# Tuning a minibinder against the oxidoreductase ResA

The target is the thiol-disulfide oxidoreductase ResA from Candidatus Ornithobacterium hominis, possibly just one domain of it.

Target sequence: MRKVFLFSLLLLFFSCGTKSEKIRLTKEDLNLVLTDLAGNHTNLADAYGEVIFLNYWASWCPPCRAEMPSVQQLYHHYKDQIKFVFISLEEPVEDSKNYLEQGGFSFPSHQVESVIPTKIKPASLPTTLIISKNGTVELKKGGARDWNQKDVYELLDSLIQKK

Starting design: SEQELFRILKRILSSEERRKLRKMSGEEAEQRVIRVARDNGVSPEDAQIIWELFLELSQFTREFPKSKS

Folding the sequences together gives this model.
């Protein structure tokens, strides 16, 4: 009887655990000092309260390069409505600058100037987070995808219209 | 703090020195980072943290060739 009860409890726990809960970030969880390609310092935390498209990349990364055309299309559509933050994790910064220039990509990029907070740290490249106005991580995608897709536009439009 | 030690790391090791370290064996690179930190007055404990921060900074830089330009 005790073993049967424990088995039933495990099944209930397993069922409750089938859906991941979304992470809610605080402003401090976005405390990341960045330098843009012109040498200006900014802090990602200053974007808290906006819809944020956060992308970690490097020019040597083949899947990063593969998704860049669709990222560019998304950036062109939303650049005046959401905050795009592209962070290149490679050194030297000239590799990132040259890649964006030669490829004709118009989105800005940054280098990190402080430790990346644990809750937004990438495990691989590319990594993309879409963060709502209240700090909820609505999407975390490891690896490349086509960002010029209906589900992405619907998600971003929904987040932009929320209060 | 970790933020302060990150600043120290970038001050005591230039981007070119960090590039050279990434081409060494892990043991040689660790010994050199610890020595450079010690020579700059960093405690043994903080020197170890600086080494760990260097590894974190480097994990996305050293494993792939540069993209075609």
């Amino acid at each position: 009887m005790r073993k049967v009860f424990l088995f039933s409890l495990l099944l209930l726990f397993f069922s409750c655990g089938t859906k991941s809960e979304k992470i809610r970030l605080t402003k401090e969880d976005l405390n990341l000092v960045l330098t843009d390609l012109a040498g200006n310092h900014t802090n990602l935390a200053d974007a808290y309260g906006e819809v944020i498209f956060l992308n970690y990349w490097a020019s040597w990364c083949p899947p990063c390069r593969a998704e860049m055309p669709s990222v560019q299309q998304l950036y062109h559509h939303y650049k005046d409505q959401i905050k795009f933050v592209f962070i290149s994790l490679e050194e030297p910064v000239e590799d990132s600058k040259n890649y964006l220039e030669q490829g004709g990509f118009s989105f800005p990029s940054h280098q990190v100037e402080s430790v990346i907070p644990t809750k937004i740290k990438p495990a691989s490249l590319p990594t993309t987070l879409i963060i709502s106005k209240n700090g909820t991580v609505e999407l975390k995608k490891g690896g490349a995808r086509d960002w010029n897709q209906k589900d992405v536009y619907e998600l971003l439009d929904s987040l932009i219209q929320k209060k | 703090s970790e933020q302060e030690l990150f600043r120290i790391l970038k001050r005591i090791l230039s981007s070119e020195e960090r590039r050279k370290l990434r081409k060494m064996s892990g043991e040689e690179a660790e010994q050199r980072v610890i020595r450079v930190a010690r020579d700059n007055g960093v405690s043994p404990e903080d020197a170890q943290i600086i080494w760990e921060l260097f590894l974190e900074l480097s994990q996305f830089t050293r494993e792939f060739p540069k993209s075609k330009s």

The starting design is a helical minibinder of 69 residues, and modelling cannot place it reliably on the target. Nothing here has been made or tested; all structures and binding effects are computed. Each mutant adds one substitution to the running best, which at first is the starting design.

## 1. F60V

Problem: What is your best estimate: does F60V strengthen, weaken or preserve binding?

Solution: It weakens it, by this estimate. A large aromatic in a binder loop becomes a small branched side chain. Neither version docks convincingly, so contacts cannot explain the loss.

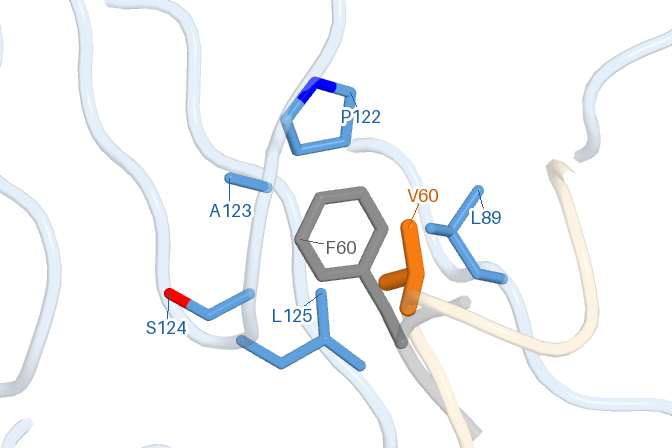
F60V near target L89 and P122 to L125, with the old binder laid onto the new pose (old side chain gray, new orange, target blue). The close-ups each come from a single predicted structure, whose polar contacts are dashed; the text goes by what most predictions agree on, which may be fewer bonds.

## 2. P65L

Problem: Does P65L improve binding over the running best?

Solution: No, predicted binding declines. Leucine replaces a rigid proline in the binder's fifth helix, but the placement stays uncertain and offers no explanation.

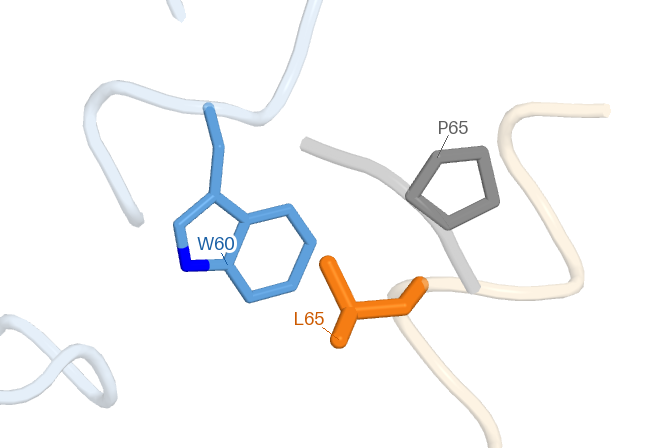
P65L near target W60, with the old binder laid onto the new pose.

## 3. E2A

Problem: Is the E2A mutant a stronger binder than the running best, or a weaker one?

Solution: Neither; it is predicted to bind equivalently. Removing this negative charge from the binder's first helix leaves the pose unresolved.

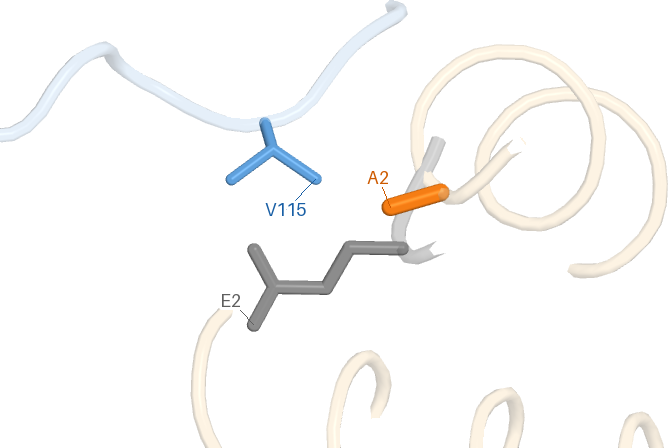
E2A near target V115.

## 4. R19I

Problem: Is R19I expected to enhance or reduce affinity?

Solution: It is expected to enhance it. With arginine, the binder has no reliable placement. With isoleucine, its second helix rests against target loop residues E91 and P92. A compact hydrocarbon plausibly suits the proline ring and the nonpolar stem of the glutamate. This mutant becomes the running best.

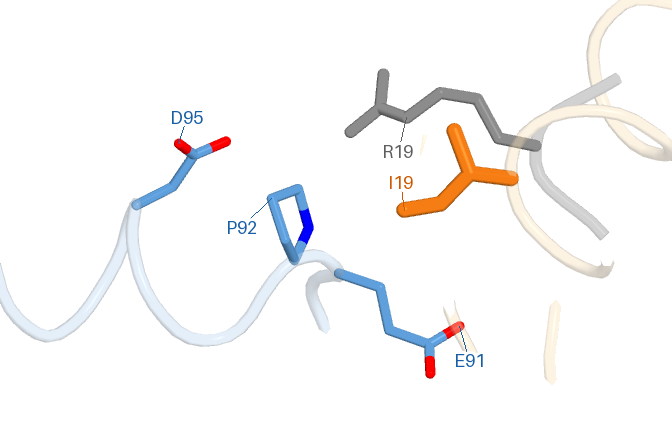
R19I with target E91, P92 and D95.

## 5. S15E

Problem: How does S15E change affinity?

Solution: It probably raises it. The serine, in the binder's second helix, hydrogen-bonds to target E91. Glutamate instead lies against E91 and P92 and hydrogen-bonds to the backbone of target V93. Its longer reach seems to outweigh the like charge it brings near E91. S15E is carried forward.

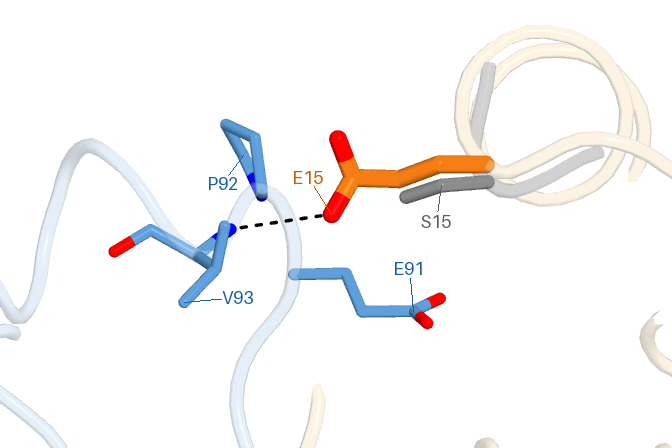
S15E with target E91, P92 and V93.

## 6. Q3N

Problem: Would you estimate that Q3N strengthens, weakens or preserves binding?

Solution: It strengthens it, by this estimate. Both amides hydrogen-bond from the binder's first helix to the backbone of target V115. The shorter asparagine leans on target S114 rather than V115, and binder E2 also loses touch with V115. The shorter reach may fit this loop more neatly. Q3N joins the running best.

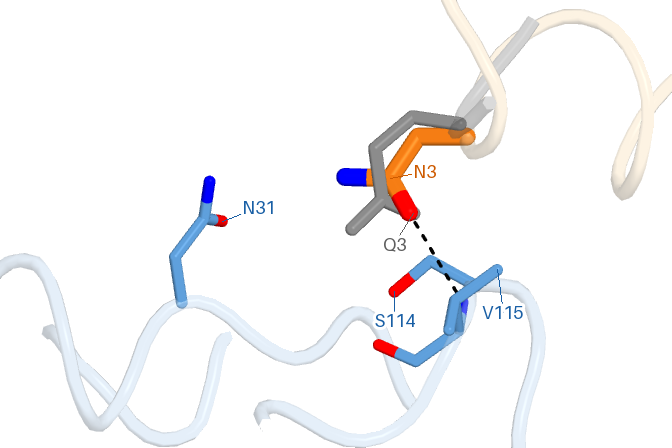
Q3N with target N31, S114 and V115.

## 7. L53K

Problem: Compared with the running best, does the L53K version bind better?

Solution: No, computed binding declines. Both side chains only graze target V115 from the binder's fourth helix, so the contacts say little. Leucine may help support the binder's own fold. It stays.

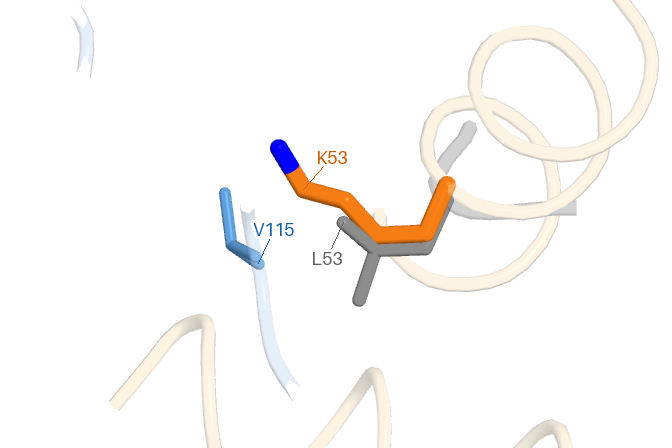
L53K with target V115.

## 8. F60L

Problem: Which better describes the F60L mutant: a stronger binder or a weaker one?

Solution: A weaker one, as modelled. Binder F60 nestles against target L89 and the loop from P122 to L125, while its backbone hydrogen-bonds to target W60. Leucine keeps only L89. Binder T61 gains contact with L89, but binder K10 stops resting on target E113. This patch apparently needs the broad ring, which would also fit the F60V result.

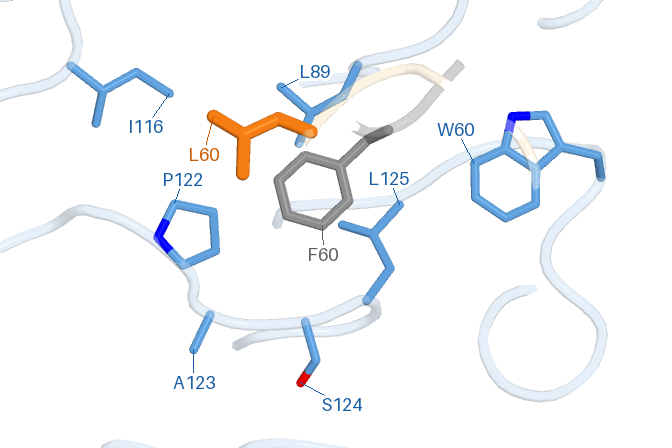
F60L with target W60, L89, I116 and P122 to L125.

## 9. R18D

Problem: Should we expect R18D to enhance or reduce affinity?

Solution: We should expect a large reduction. R18, in the binder's second helix, forms a salt bridge with target E91. With aspartate, the binder no longer docks reliably. Reversing the charge likely turns attraction into repulsion, especially with binder E15 already nearby.

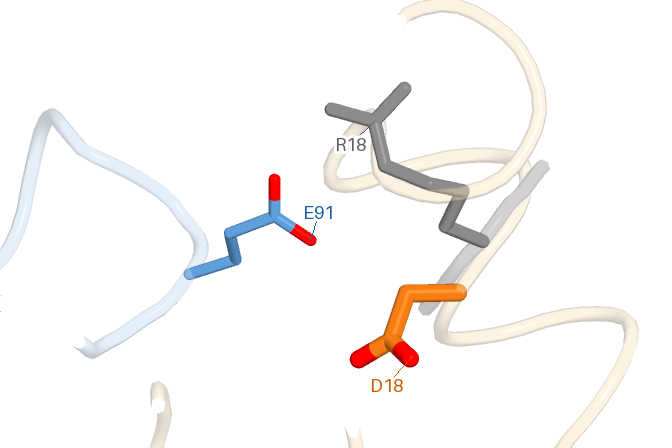
R18D near target E91, with the mutant laid onto the earlier design's pose.

## 10. P65V

Problem: What does P65V do to affinity?

Solution: It probably raises it. The proline in the binder's fifth helix has no lasting target contact, whereas valine sits against target W60, an inviting surface for a nonpolar group. Greasiness alone may not be enough: leucine loses here in mutant 2, though it is larger and tried on a design with no settled pose. P65V is kept.

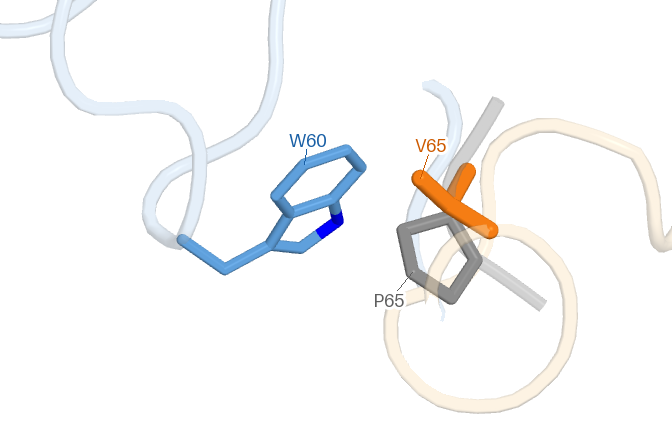
P65V with target W60.

## 11. F64H

Problem: By your estimate, does F64H strengthen, weaken or preserve binding?

Solution: It preserves it, by this estimate. Neither ring steadily reaches the target from the binder's fifth helix, which may be why a more polar one is tolerated. The running best keeps F64.

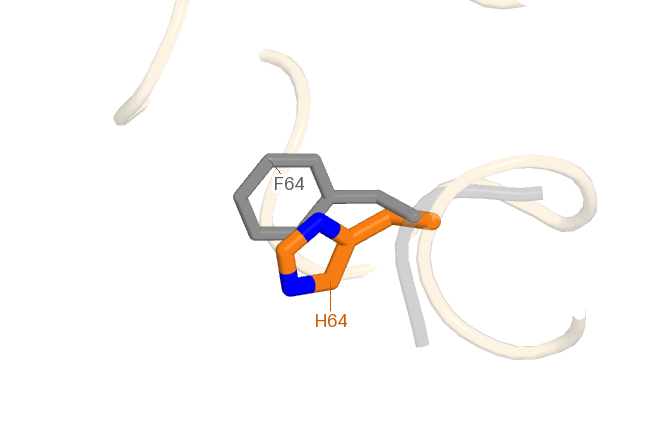
F64H, with no target residue close enough to draw.

## 12. L53F

Problem: Does L53F improve on the running best's binding?

Solution: No, predicted binding falls sharply. Phenylalanine presses on target V115, which leucine merely brushes. Meanwhile binder L57 meets target E91 and binder I19 loses it, suggesting that the ring shifts the helices. Together with L53K, this points to a site that suits leucine's particular shape and nonpolar character.

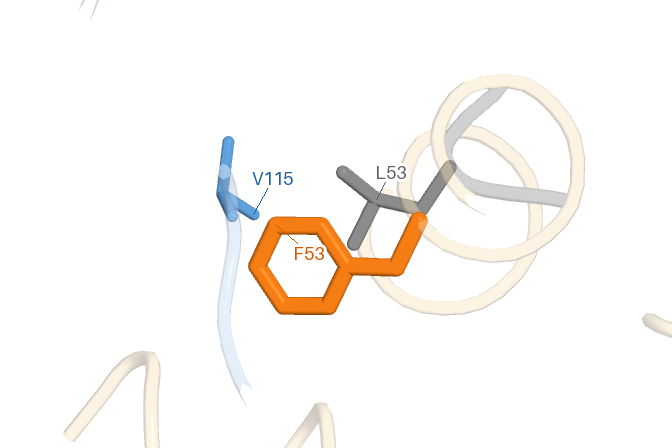
L53F with target V115.

## 13. T61R

Problem: Is the T61R mutant a stronger or a weaker binder than the running best?

Solution: A much weaker one, in the prediction. This binder loop threonine lightly touches target W60, L89 and E91. Arginine reaches target E90 and hydrogen-bonds to the backbone of E91, but target W60 loses both its hydrogen bond with binder F60 and its contact with binder V65. The long side chain seems to pry the binder off the tryptophan.

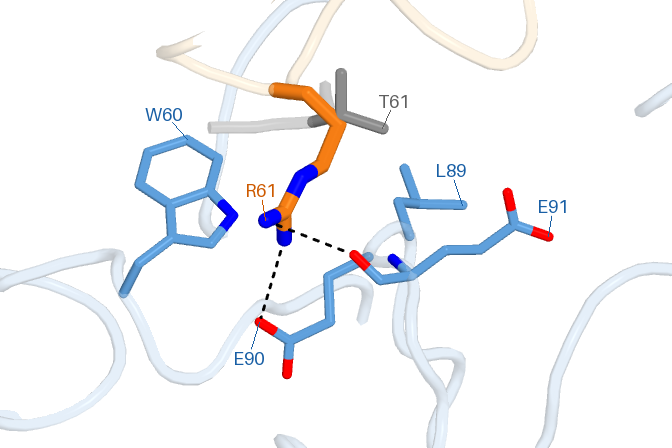
T61R with target W60, L89, E90 and E91.

## 14. F60L

Problem: With V65 now in the binder, is F60L expected to enhance or reduce affinity?

Solution: It is expected to reduce it greatly. Leucine only skims target L89 and P122, giving up the ring's broad contact and the backbone hydrogen bond to target W60. Binder F64 now meets target W60 and L125, while binder R62 leaves W60. The rearrangement apparently cannot replace the ring at position 60.

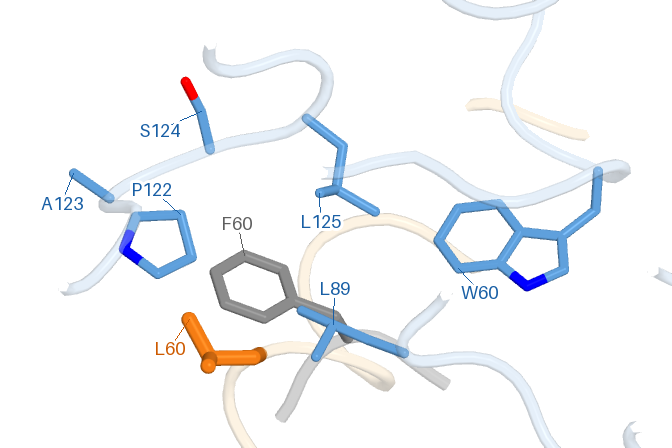
F60L with target W60, L89 and P122 to L125.

## 15. R62K

Problem: How does R62K affect affinity?

Solution: It probably leaves it unchanged. Both long, positive side chains lie against target W60 from the binder's fifth helix. Lysine adds a salt bridge with target D95, but to no clear benefit, perhaps because water competes for the charges. R62 stays.

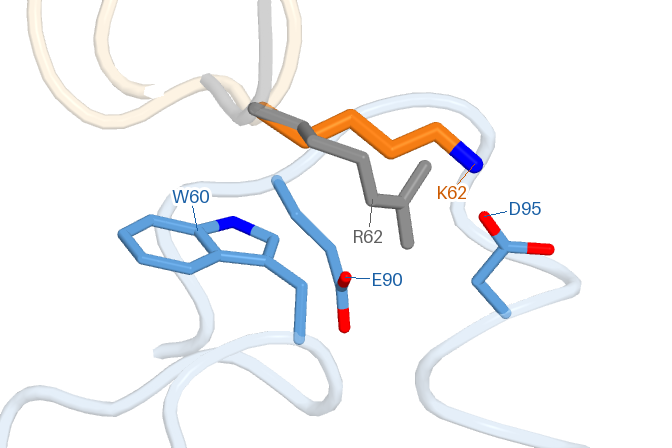
R62K with target W60, E90 and D95.

## 16. K10I

Problem: What is your estimate for K10I: is binding strengthened, weakened or preserved?

Solution: Greatly weakened, by this estimate. K10, in the binder's first helix, lies along target E113, forms a salt bridge with it, and hydrogen-bonds to the backbone of target strand residue V112. Isoleucine can supply neither polar interaction, which likely explains why the pose becomes uncertain.

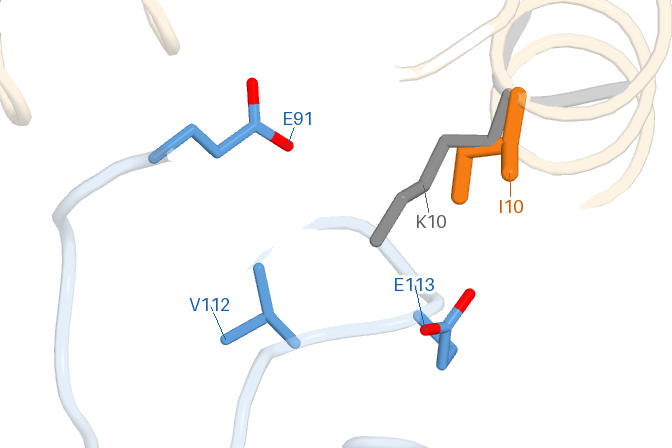
K10I near target E91, V112 and E113, with the mutant laid onto the earlier design's pose.

## 17. F6S

Problem: Set against the running best, does F6S improve binding?

Solution: No, modelled binding drops steeply. F6, in the binder's first helix, covers target V112, E113, S114 and V115. With serine, no dependable pose remains. A small polar group presumably leaves this stretch bare and the helix without an anchor.

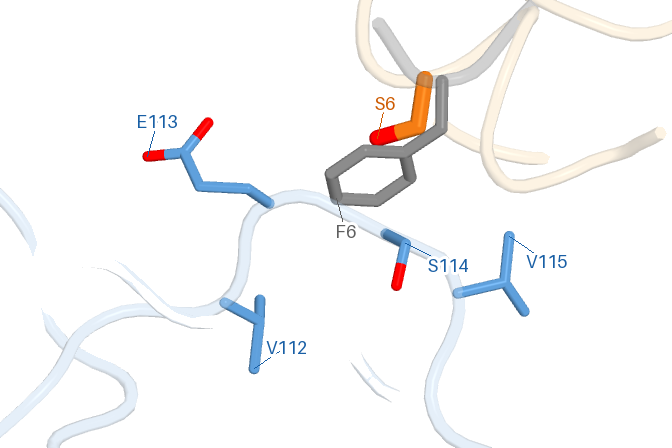
F6S near target V112 to V115, with the mutant laid onto the earlier design's pose.

## What this target wants

The best design overall comes from mutant 10 and carries Q3N, S15E, R19I and P65V. It is predicted to bind far better than the starting design, with a confidently modelled interface.

Final design: SENELFRILKRILSEEERIKLRKMSGEEAEQRVIRVARDNGVSPEDAQIIWELFLELSQFTREFVKSKS

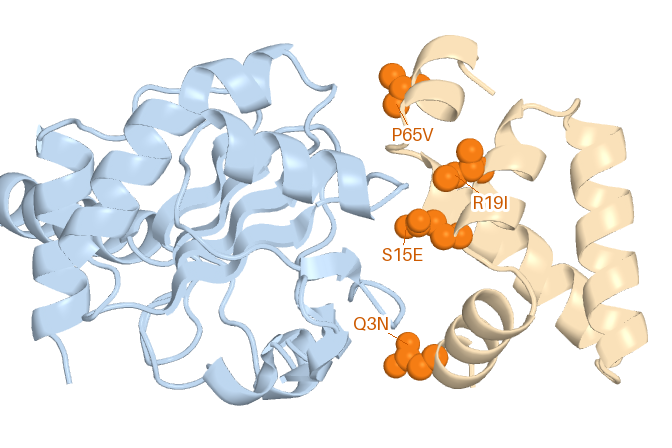
The whole final complex, with the target pale blue, the binder pale orange, and side chains that differ from the start as orange spheres.

The predictions favor a binder that covers three mostly loop-built regions. Along target V112 to V115, they favor a large aromatic at binder position 6, a positive hydrogen-bond donor at 10, and a short amide at 3.

Around target E91 and P92, they favor a positive charge at binder position 18, a compact nonpolar side chain at 19, and a glutamate at 15 that reaches the V93 backbone. Binder R22 also pairs with target E91, as binder E56 does with target K121 elsewhere, though neither is varied here.

At target W60, L89 and P122 to L125, they favor phenylalanine at binder position 60, with valine at 65 and arginine or lysine at 62 against the tryptophan.

The predictions argue against shrinking binder F6 or F60, making K10 nonpolar, reversing the charge of R18, swapping L53 for a charged or aromatic residue, or putting a long side chain at 61. A new contact is a poor trade when it costs established ones.